# Redesigning a nanobody against an aegerolysin type hemolysin

The target, an aegerolysin type hemolysin from Ophiocordycipitaceae: MAYAQWIILLIANALPNRDIKVQNARADWGKFWKGNNRDNEMASWEVNQIVAGPGTTQGVKSCGRSDSASGTAGSLDLYDGDTRISHIWWNCPWGSKTNEFSALVDDSVRSLYHIDVSEHSLDAGSIGTVVVTIRNATGPSC

The starting nanobody, numbered sequentially like the target: QVQLVESGGGLVQAEGSLRLSCLVSGDVSDGYTMGWYRQAPGKQREFVARIEPDGFIAYADSVRGRFTISKDNSKKTLYLQMGSLQPEDTAVYYCRLIGEHDYWGQGTQVTVSS

Predicted starting complex, target first:
Amino acid sequence: MAYAQWIILLIANALPNRDIKVQNARADWGKFWKGNNRDNEMASWEVNQIVAGPGTTQGVKSCGRSDSASGTAGSLDLYDGDTRISHIWWNCPWGSKTNEFSALVDDSVRSLYHIDVSEHSLDAGSIGTVVVTIRNATGPSC
Amino acid sequence: QVQLVESGGGLVQAEGSLRLSCLVSGDVSDGYTMGWYRQAPGKQREFVARIEPDGFIAYADSVRGRFTISKDNSKKTLYLQMGSLQPEDTAVYYCRLIGEHDYWGQGTQVTVSS
């Protein structure tokens, strides 16, 4: 029952020849975690080392803290080289039914990238697993 | 212990401007996101704008370019400058602190007449 407030963000890189890098990760409330144990805290600088190569998926995981009444809220940026594609933000508050998630493509590059976001919970418990798929806006398939 | 009090709402003509204020009282850590939400009659409450703890600002698409969120830390006040107002901006506007706990103000009515 520990860590009832959580998100697993799966960054699915559908760019054919470009890495997607995580930068500027921030856990405003709660923490990041790694591996299979939510007690295994991951520092923001470690999250900022995550790179999703072309055609791969990488996970960023966050939860509340077991020793306080906190949920998880935070953000990270997705980069293609020096270009920020998106600022991803989440809010999974403790004791609240209202969750929020945002993964919009930056206005300046909306003609270059498209982001698909899987279904997730905005009103009950944890946000759950959210798949964020990044692809070229002008790609010929899909 | 934390209280949010909105002010500055009222009746305004289309294309007019209005500035909302939200006074924050109590001890609030610097990890909170501050935001504005609105609810039109018969609709769900919707996001309008937020300032994240590191200063990142986000707007709903419907208000981008017309509304400006800002804060004054010395006055513990969050602002929403609303310009180019249209009748569809008519709603109750709520101030919100987002973090370990979720705090809402009681709201201020904004009515835009054509």
């Amino acid at each position: 029952m520990a860590y009832a407030q959580w998100i697993i963000l799966l960054i699915a890189n559908a760019l054919p020849n470009r890495d997607i890098k995580v930068q500027n990760a921030r856990a405003d409330w709660g923490k990041f975690w790694k591996g299979n144990n939510r007690d295994n805290e991951m520092a923001s600088w470690e999250v900022n080392q995550i790179v999703a190569g072309p055609g791969t998926t990488q996970g960023v995981k966050s939860c509340g803290r077991s020793d306080s009444a906190s949920g998880t809220a935070g953000s990270l940026d997705l980069y293609d080289g020096d270009t920020r594609i998106s600022h991803i933000w989440w809010n999974c508050p403790w004791g609240s039914k209202t969750n929020e998630f945002s993964a919009l493509v930056d206005d300046s590059v909306r003609s270059l990238y498209h982001i698909d976001v899987s279904e997730h919970s905005l009103d009950a418990g944890s946000i759950g697993t959210v798949v964020v798929t990044i692809r070229n806006a002008t790609g010929p398939s899909c | 212990q934390v209280q949010l009090v909105e002010s500055g709402g009222g009746l305004v003509q289309a294309e007019g401007s209005l500035r909302l204020s939200c006074l924050v009282s109590g001890d609030v850590s610097d990890g909170y996101t501050m935001g504005w939400y609105r609810q039109a009659p018969g609709k769900q409450r919707e996001f309008v704008a937020r300032i994240e703890p590191d200063g990142f600002i986000a707007y709903a698409d419907s208000v981008r370019g017309r509304f400006t969120i800002s804060k004054d830390n010395s006055k513990k006040t969050l602002y929403l400058q609303m310009g180019s107002l249209q009748p569809e901006d008519t709603a109750v506007y709520y101030c919100r602190l987002i973090g370990e706990h979720d705090y809402w103000g009681q709201g201020t009515q904004v009515t835009v007449s054509s």

Every structure and effect here came from comparing computer predictions, not from measurement.

## 1. Positions 32, 52 and 96

The first mutant combined Tyr32Ser, Glu52Arg and Arg96Leu, and was predicted to diminish binding sharply, with no reliable pose. In the starting design, Tyr32 had no steady contact, but Glu52 in CDR2 formed a salt bridge with target Arg26, and Arg96 in CDR3 formed one with target Glu100. Reversing one charge and removing the other probably undid both pairings.

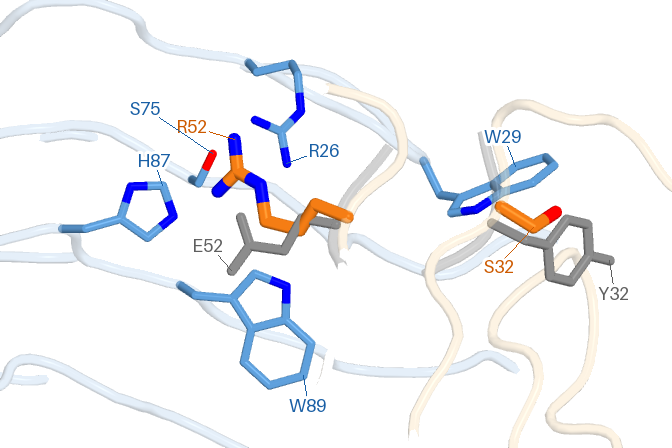
Glu52Arg and Tyr32Ser overlaid on the earlier pose near target Arg26, His87 and Trp89, with old side chains gray, new ones orange and target residues blue. Only one of the repeated predictions is pictured each time, with dashes for its possible hydrogen bonds; the discussion ignores those that don't recur across predictions.

## 2. Positions 56 and 100

Phe56Thr with Glu100Met also brought a large predicted drop in binding. The binder's Phe56 had rested against target His87, and its Glu100 against target Trp29. Losing the aromatic ring may have mattered, but the mutant's placement was too uncertain to tell.

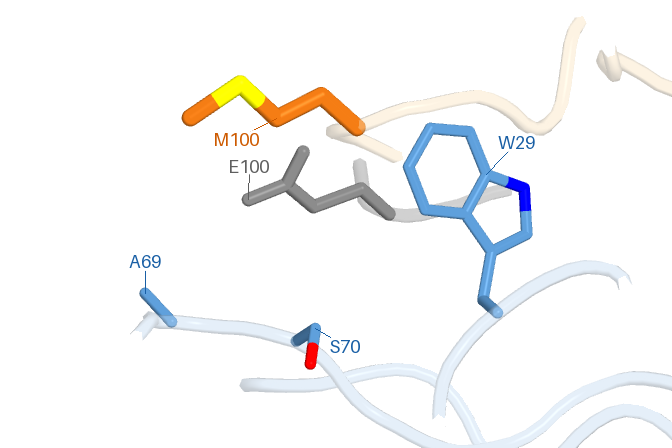
Glu100Met overlaid on the earlier pose near target Trp29, Ala69 and Ser70.

## 3. Positions 31, 50 and 56

Together, Gly31Pro, Arg50Gly and Phe56Met were predicted to diminish binding severely. The backbone of Gly31 in CDR1 had hydrogen-bonded to target Trp29, while Arg50 lay against target Trp89. Proline constrains the backbone and glycine offers no side chain, so these changes, or the missing ring at 56, could explain why no dependable pose emerged.

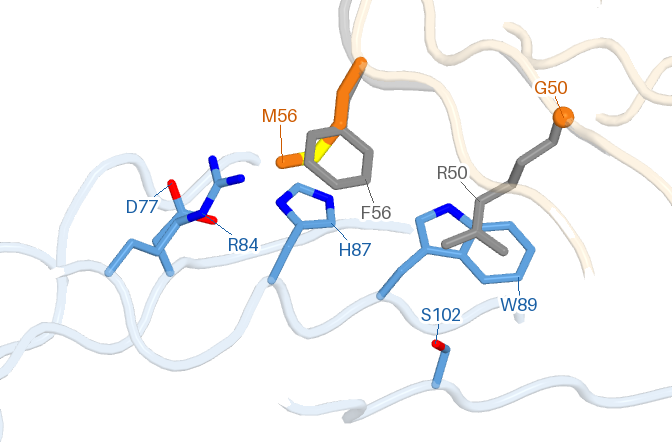
Phe56Met and Arg50Gly overlaid on the earlier pose near target Arg84, His87 and Trp89.

## 4. Position 102

Asp102Gln was predicted to boost binding, and became the baseline, the best design so far. This CDR3 aspartate had made no steady contact, whereas glutamine reached Pro93 in a target loop. Being longer and uncharged probably suited that nonpolar ring, although the binder's Asp54 stopped packing against target Arg26.

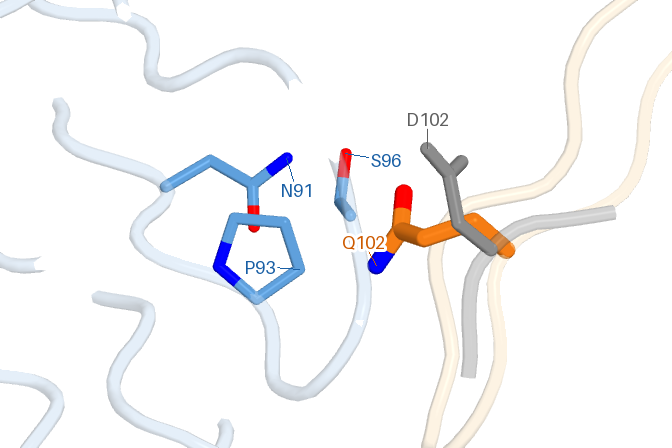
Asp102Gln near target Asn91, Pro93 and Ser96.

## 5. Positions 56, 98 and 99

With Phe56Glu, Ile98Ser and Gly99Ala, predicted binding fell far below the baseline, and the pose became uncertain. Ile98 in CDR3 had packed against target Trp89, and Gly99 had made a backbone hydrogen bond to target Trp29. Polar replacements at 56 and 98 plausibly removed useful hydrophobic surface.

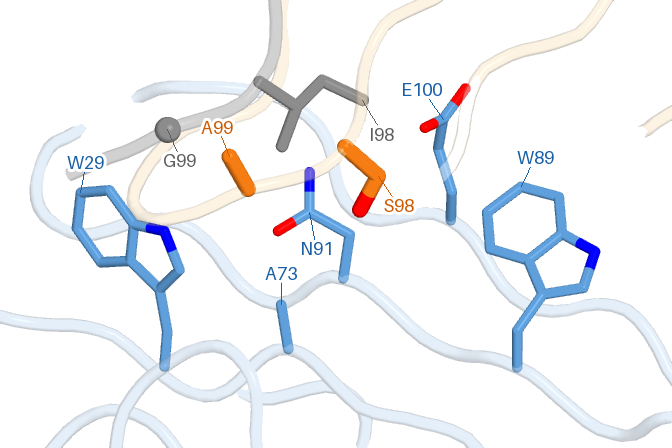
Ile98Ser and Gly99Ala near target Trp29, Trp89 and Asn91.

## 6. Positions 56 and 98

The pair Phe56Gly and Ile98Val was predicted to diminish binding greatly, again without a trustworthy pose. Both shrank side chains that had covered target rings, His87 and Trp89 respectively. Valine is only one carbon short of isoleucine, but its effect could not be separated from the loss of phenylalanine.

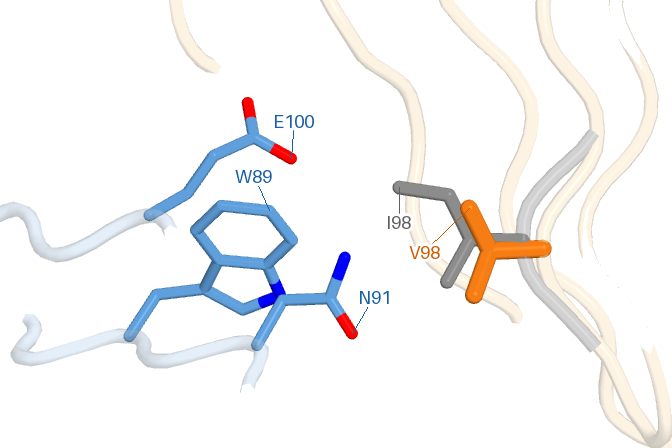
Ile98Val overlaid on the earlier pose near target Trp89, Asn91 and Glu100.

## 7. Positions 31 and 100

Gly31Asn and Glu100Gly gave a predicted boost in binding and were carried forward. Gly31 had only grazed target Asp28 and Trp29; asparagine packed against both and hydrogen-bonded to the Asp28 backbone, with its own backbone bonding to Trp29. The binder's Tyr32 also met Trp29, while position 100 largely withdrew from it and Gly99 lost its bond there. CDR1's closer fit may have outweighed those losses.

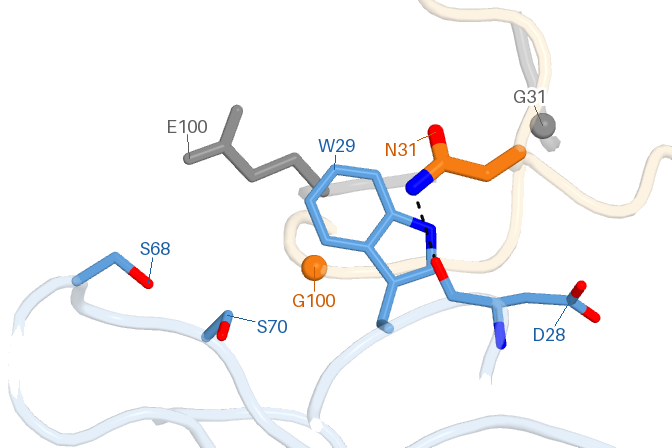
Gly31Asn and Glu100Gly near target Asp28, Trp29 and Ser70.

## 8. Position 101

His101Gly was predicted to diminish binding. Neither residue at this CDR3 position held a steady contact, yet the binder's Asn31 and Tyr32 stopped packing on target Trp29, and Asn31 lost its bond to target Asp28. The effect seemed indirect, perhaps through loop shape.

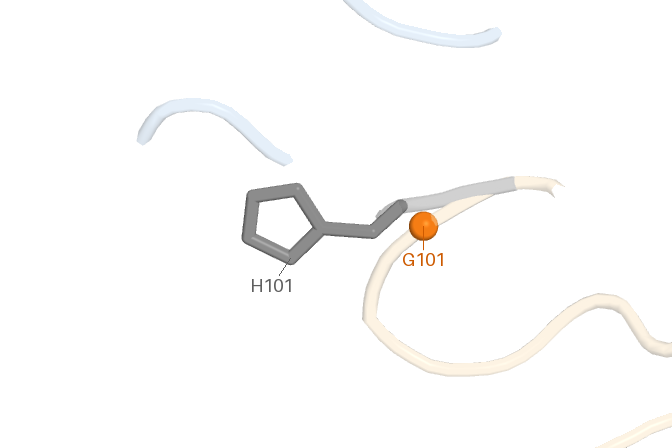
His101Gly, with no target residue close enough to draw.

## 9. Positions 56, 96 and 101

Phe56Tyr, Arg96Lys and His101Gly left predicted binding about unchanged, so the baseline stayed. Tyrosine kept a ring against target His87, and lysine kept the salt bridge to target Glu100. The binder's Gln102 gained a hydrogen bond to target Asn91, while CDR1 packing on target Trp29 was lost. The two conservative replacements may have offset the cost of His101Gly.

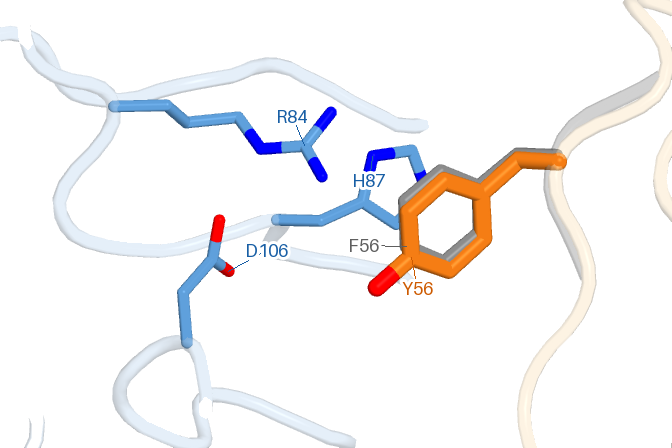
Phe56Tyr near target Arg84, His87 and Asp106.

## 10. Positions 52, 57 and 102

A steep predicted loss of binding followed Glu52Pro, Ile57Thr and Gln102Asp, with no credible pose. Ile57 had no steady contact, but Glu52 had bonded to target Arg26 and His87 and packed against Trp89. Proline could not supply those bonds, and the return to Asp102 reversed an earlier gain.

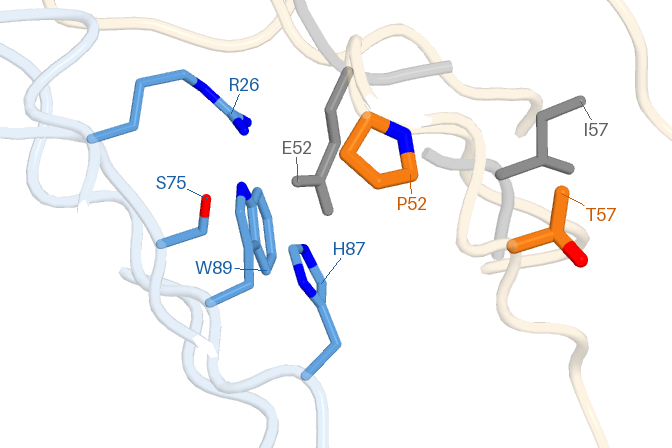
Glu52Pro and Ile57Thr near target Arg26, His87 and Trp89.

## 11. Position 34

Met34Leu, in CDR1, was predicted to diminish binding. Neither side chain steadily touched the target, but the binder's Asn31 and Tyr32 lost their packing on target Trp29, as did Ile98 on target Asn91. Position 34 usually points into a nanobody's core, so leucine may have altered the support for the loops.

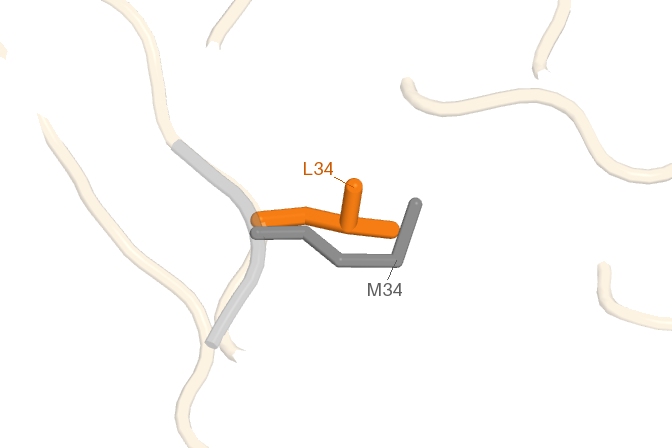
Met34Leu, with no target residue within drawing range.

## 12. Positions 53, 56 and 96

Combining Pro53Ser, Phe56Tyr and Arg96Lys was predicted to boost binding, setting a new baseline. Proline in CDR2 had simply rested against target Asp28; serine hydrogen-bonded to both Asp28 and Arg26, a plausible match for this charged patch. Tyr56 and Lys96 preserved their predecessors' contacts, and Gln102 again bonded to target Asn91, though CDR1 lost some hold on target Asp28 and Trp29. No replacement could be credited alone.

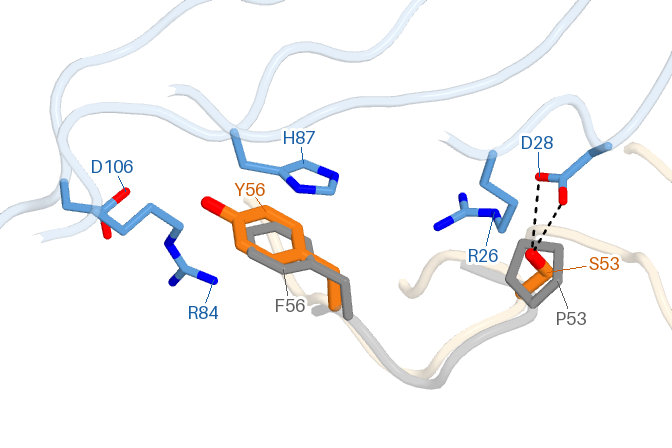
Phe56Tyr and Pro53Ser near target Arg26, Asp28, Arg84 and His87.

## 13. Position 53

Ser53Tyr diminished predicted binding. Tyrosine packed against target Arg26 and Asp28 but lost serine's hydrogen bonds to them. Its hydroxyl sits at the far end of a bulky ring, and this spot apparently preferred one held close to the backbone.

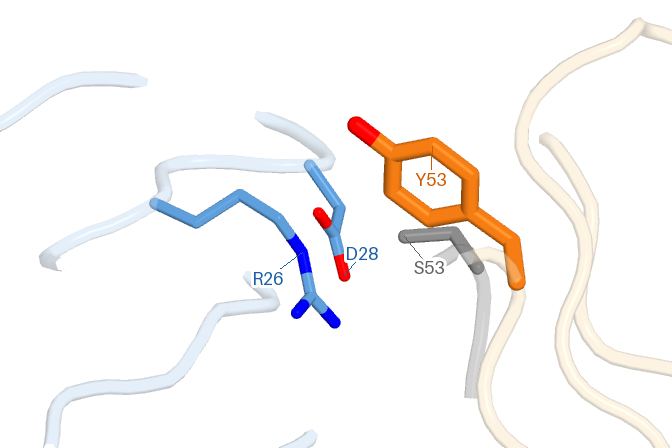
Ser53Tyr beside target Arg26 and Asp28.

## 14. Positions 28, 55 and 101

Val28Ile, Gly55Asp and His101Gly were together predicted to boost binding, and this mutant became the baseline. The binder's positions 28 and 55 made no steady contact before or after, and Gly101 only brushed target Trp29, so direct contacts did not explain the gain.

Instead, the pose shifted. Asn31 traded its bond to target Trp29 for one to the Ala27 backbone and packed against Arg26, while Tyr32 made a backbone bond to target Asp28. Ser53 lost its bond to Asp28, and Asp54 its packing on Arg26. His101Gly had been unfavorable alone, so its effect may have depended on context.

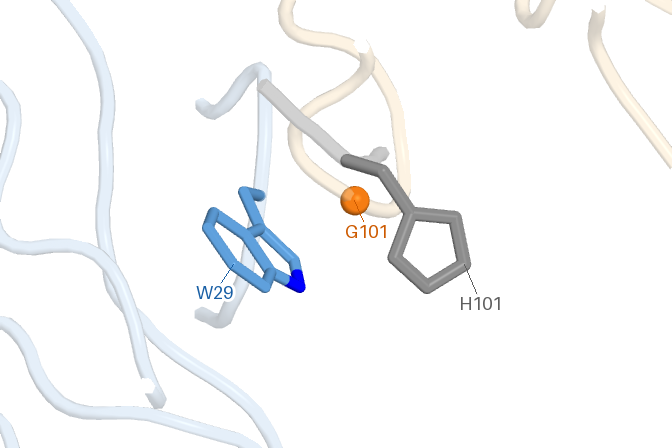
His101Gly near target Trp29.

## 15. Position 33

Thr33Ile was predicted to diminish binding drastically. This CDR1 threonine had hydrogen-bonded to target Arg26, Asp28 and Trp89, and packed against Trp89; isoleucine merely leaned on Asp28. The newly gained contacts of Asn31 and Tyr32 vanished too. Both side chains are branched, so the missing hydroxyl was the likeliest cause.

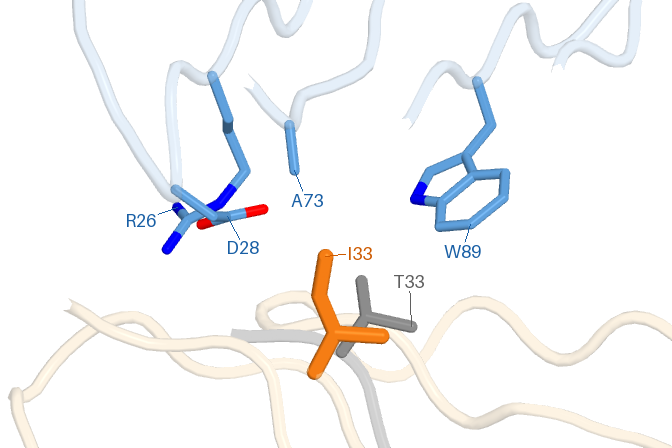
Thr33Ile among target Arg26, Asp28 and Trp89.

## 16. Position 31

For Asn31Ser, the prediction was a large fall in binding. Serine hydrogen-bonded to target Asp28, but gave up asparagine's contacts with Arg26 and the Ala27 backbone. The binder's Tyr32 and Thr33 also lost hydrogen bonds, suggesting that the longer amide had held CDR1 in register with the target strand.

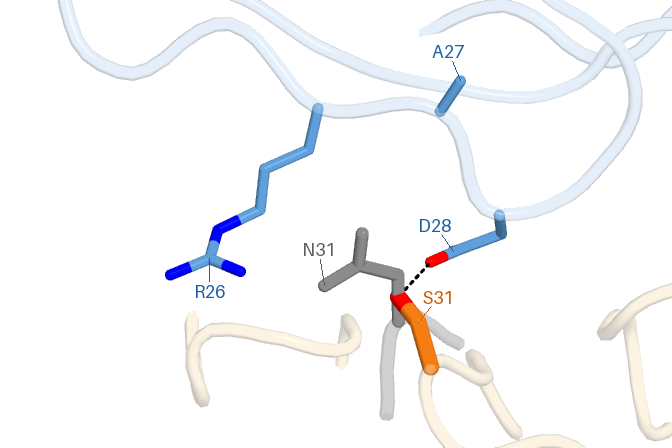
Asn31Ser beside target Arg26, Ala27 and Asp28.

## 17. Positions 31, 96 and 102

Asn31Arg, Lys96Arg and Gln102Asp were predicted to diminish binding heavily. Arg31 formed a salt bridge with target Asp28 but brought its positive charge near target Arg26, and Tyr32 and Thr33 lost hydrogen bonds. Arg96 kept its pairing with target Glu100, while Asp102 reached target Lys97 but lost the bond to Asn91. The new contacts apparently could not repay the disruption.

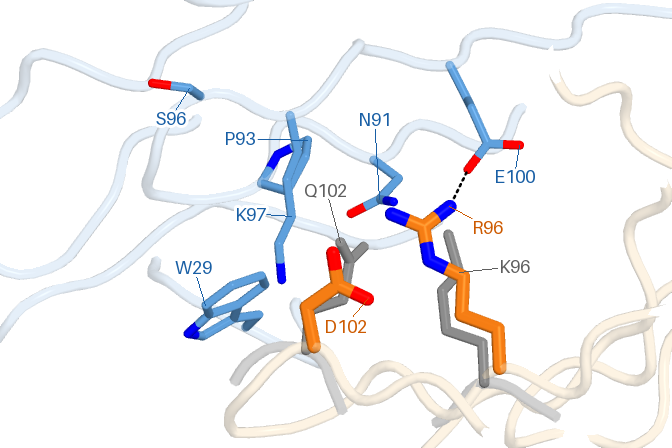
Gln102Asp and Lys96Arg near target Asn91, Pro93, Lys97 and Glu100.

## 18. Positions 98 and 101

Ile98Phe with Gly101Pro left predicted binding far weaker than the baseline. Phenylalanine still touched target Trp89 and Asn91 but lost Trp29, and proline made no steady contact. In CDR1, Asn31 and Tyr32 lost their hold on target residues 26 to 28. Extra bulk or a stiffer CDR3 may have displaced the binder.

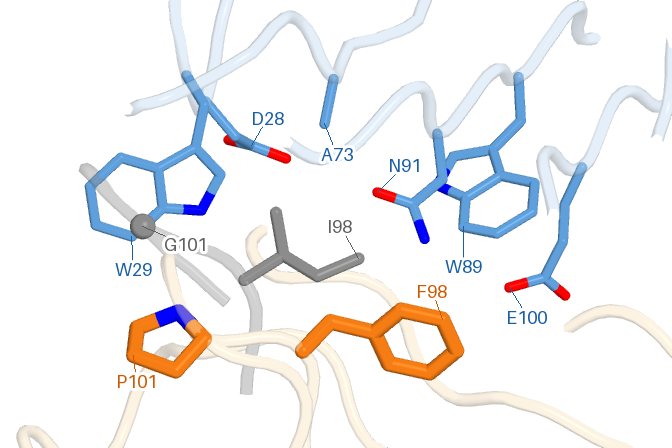
Ile98Phe and Gly101Pro near target Trp29, Trp89 and Asn91.

## What the predictions favor

The best design was mutant 14, with a confidently modelled interface and predicted binding far above the start. It carried Val28Ile, Gly31Asn, Pro53Ser, Gly55Asp, Phe56Tyr, Arg96Lys, Glu100Gly, His101Gly and Asp102Gln.

Its sequence: QVQLVESGGGLVQAEGSLRLSCLVSGDISDNYTMGWYRQAPGKQREFVARIESDDYIAYADSVRGRFTISKDNSKKTLYLQMGSLQPEDTAVYYCKLIGGGQYWGQGTQVTVSS

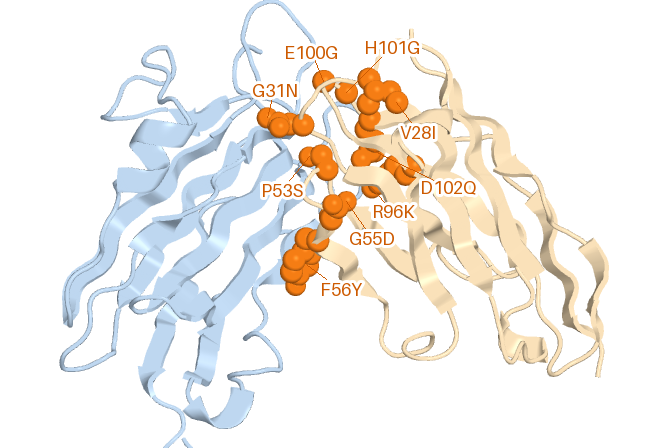
The final complex, with the target pale blue, the binder pale orange and side chains that differ from the start as orange spheres.

Along the target strand from Arg26 to Trp29, the predictions favored compact hydrogen-bonding groups: the binder's Asn31 amide and Thr33 hydroxyl, supported by backbone bonds from Tyr32 and Gly100. Serine did better than tyrosine at binder position 53, though that was tested before the pose shifted.

Opposite charges framed the site, with the binder's Glu52 and Asp54 facing target Arg26, and Lys96 facing target Glu100, which framework Tyr37 also hydrogen-bonded. The target's rings were covered by Arg50 and Ile98 at Trp89, an aromatic residue at binder position 56 against His87, and neutral Gln102 against Trp29 and Pro93.

The predictions argued against losing the hydroxyl at binder position 33, shortening Asn31, or assuming that a residue without contacts, such as Met34, was free to change. On weaker evidence from combined replacements, they also disfavored positive charges near target Arg26, removing the ring at binder position 56, resizing Ile98, and introducing prolines into the binding loops.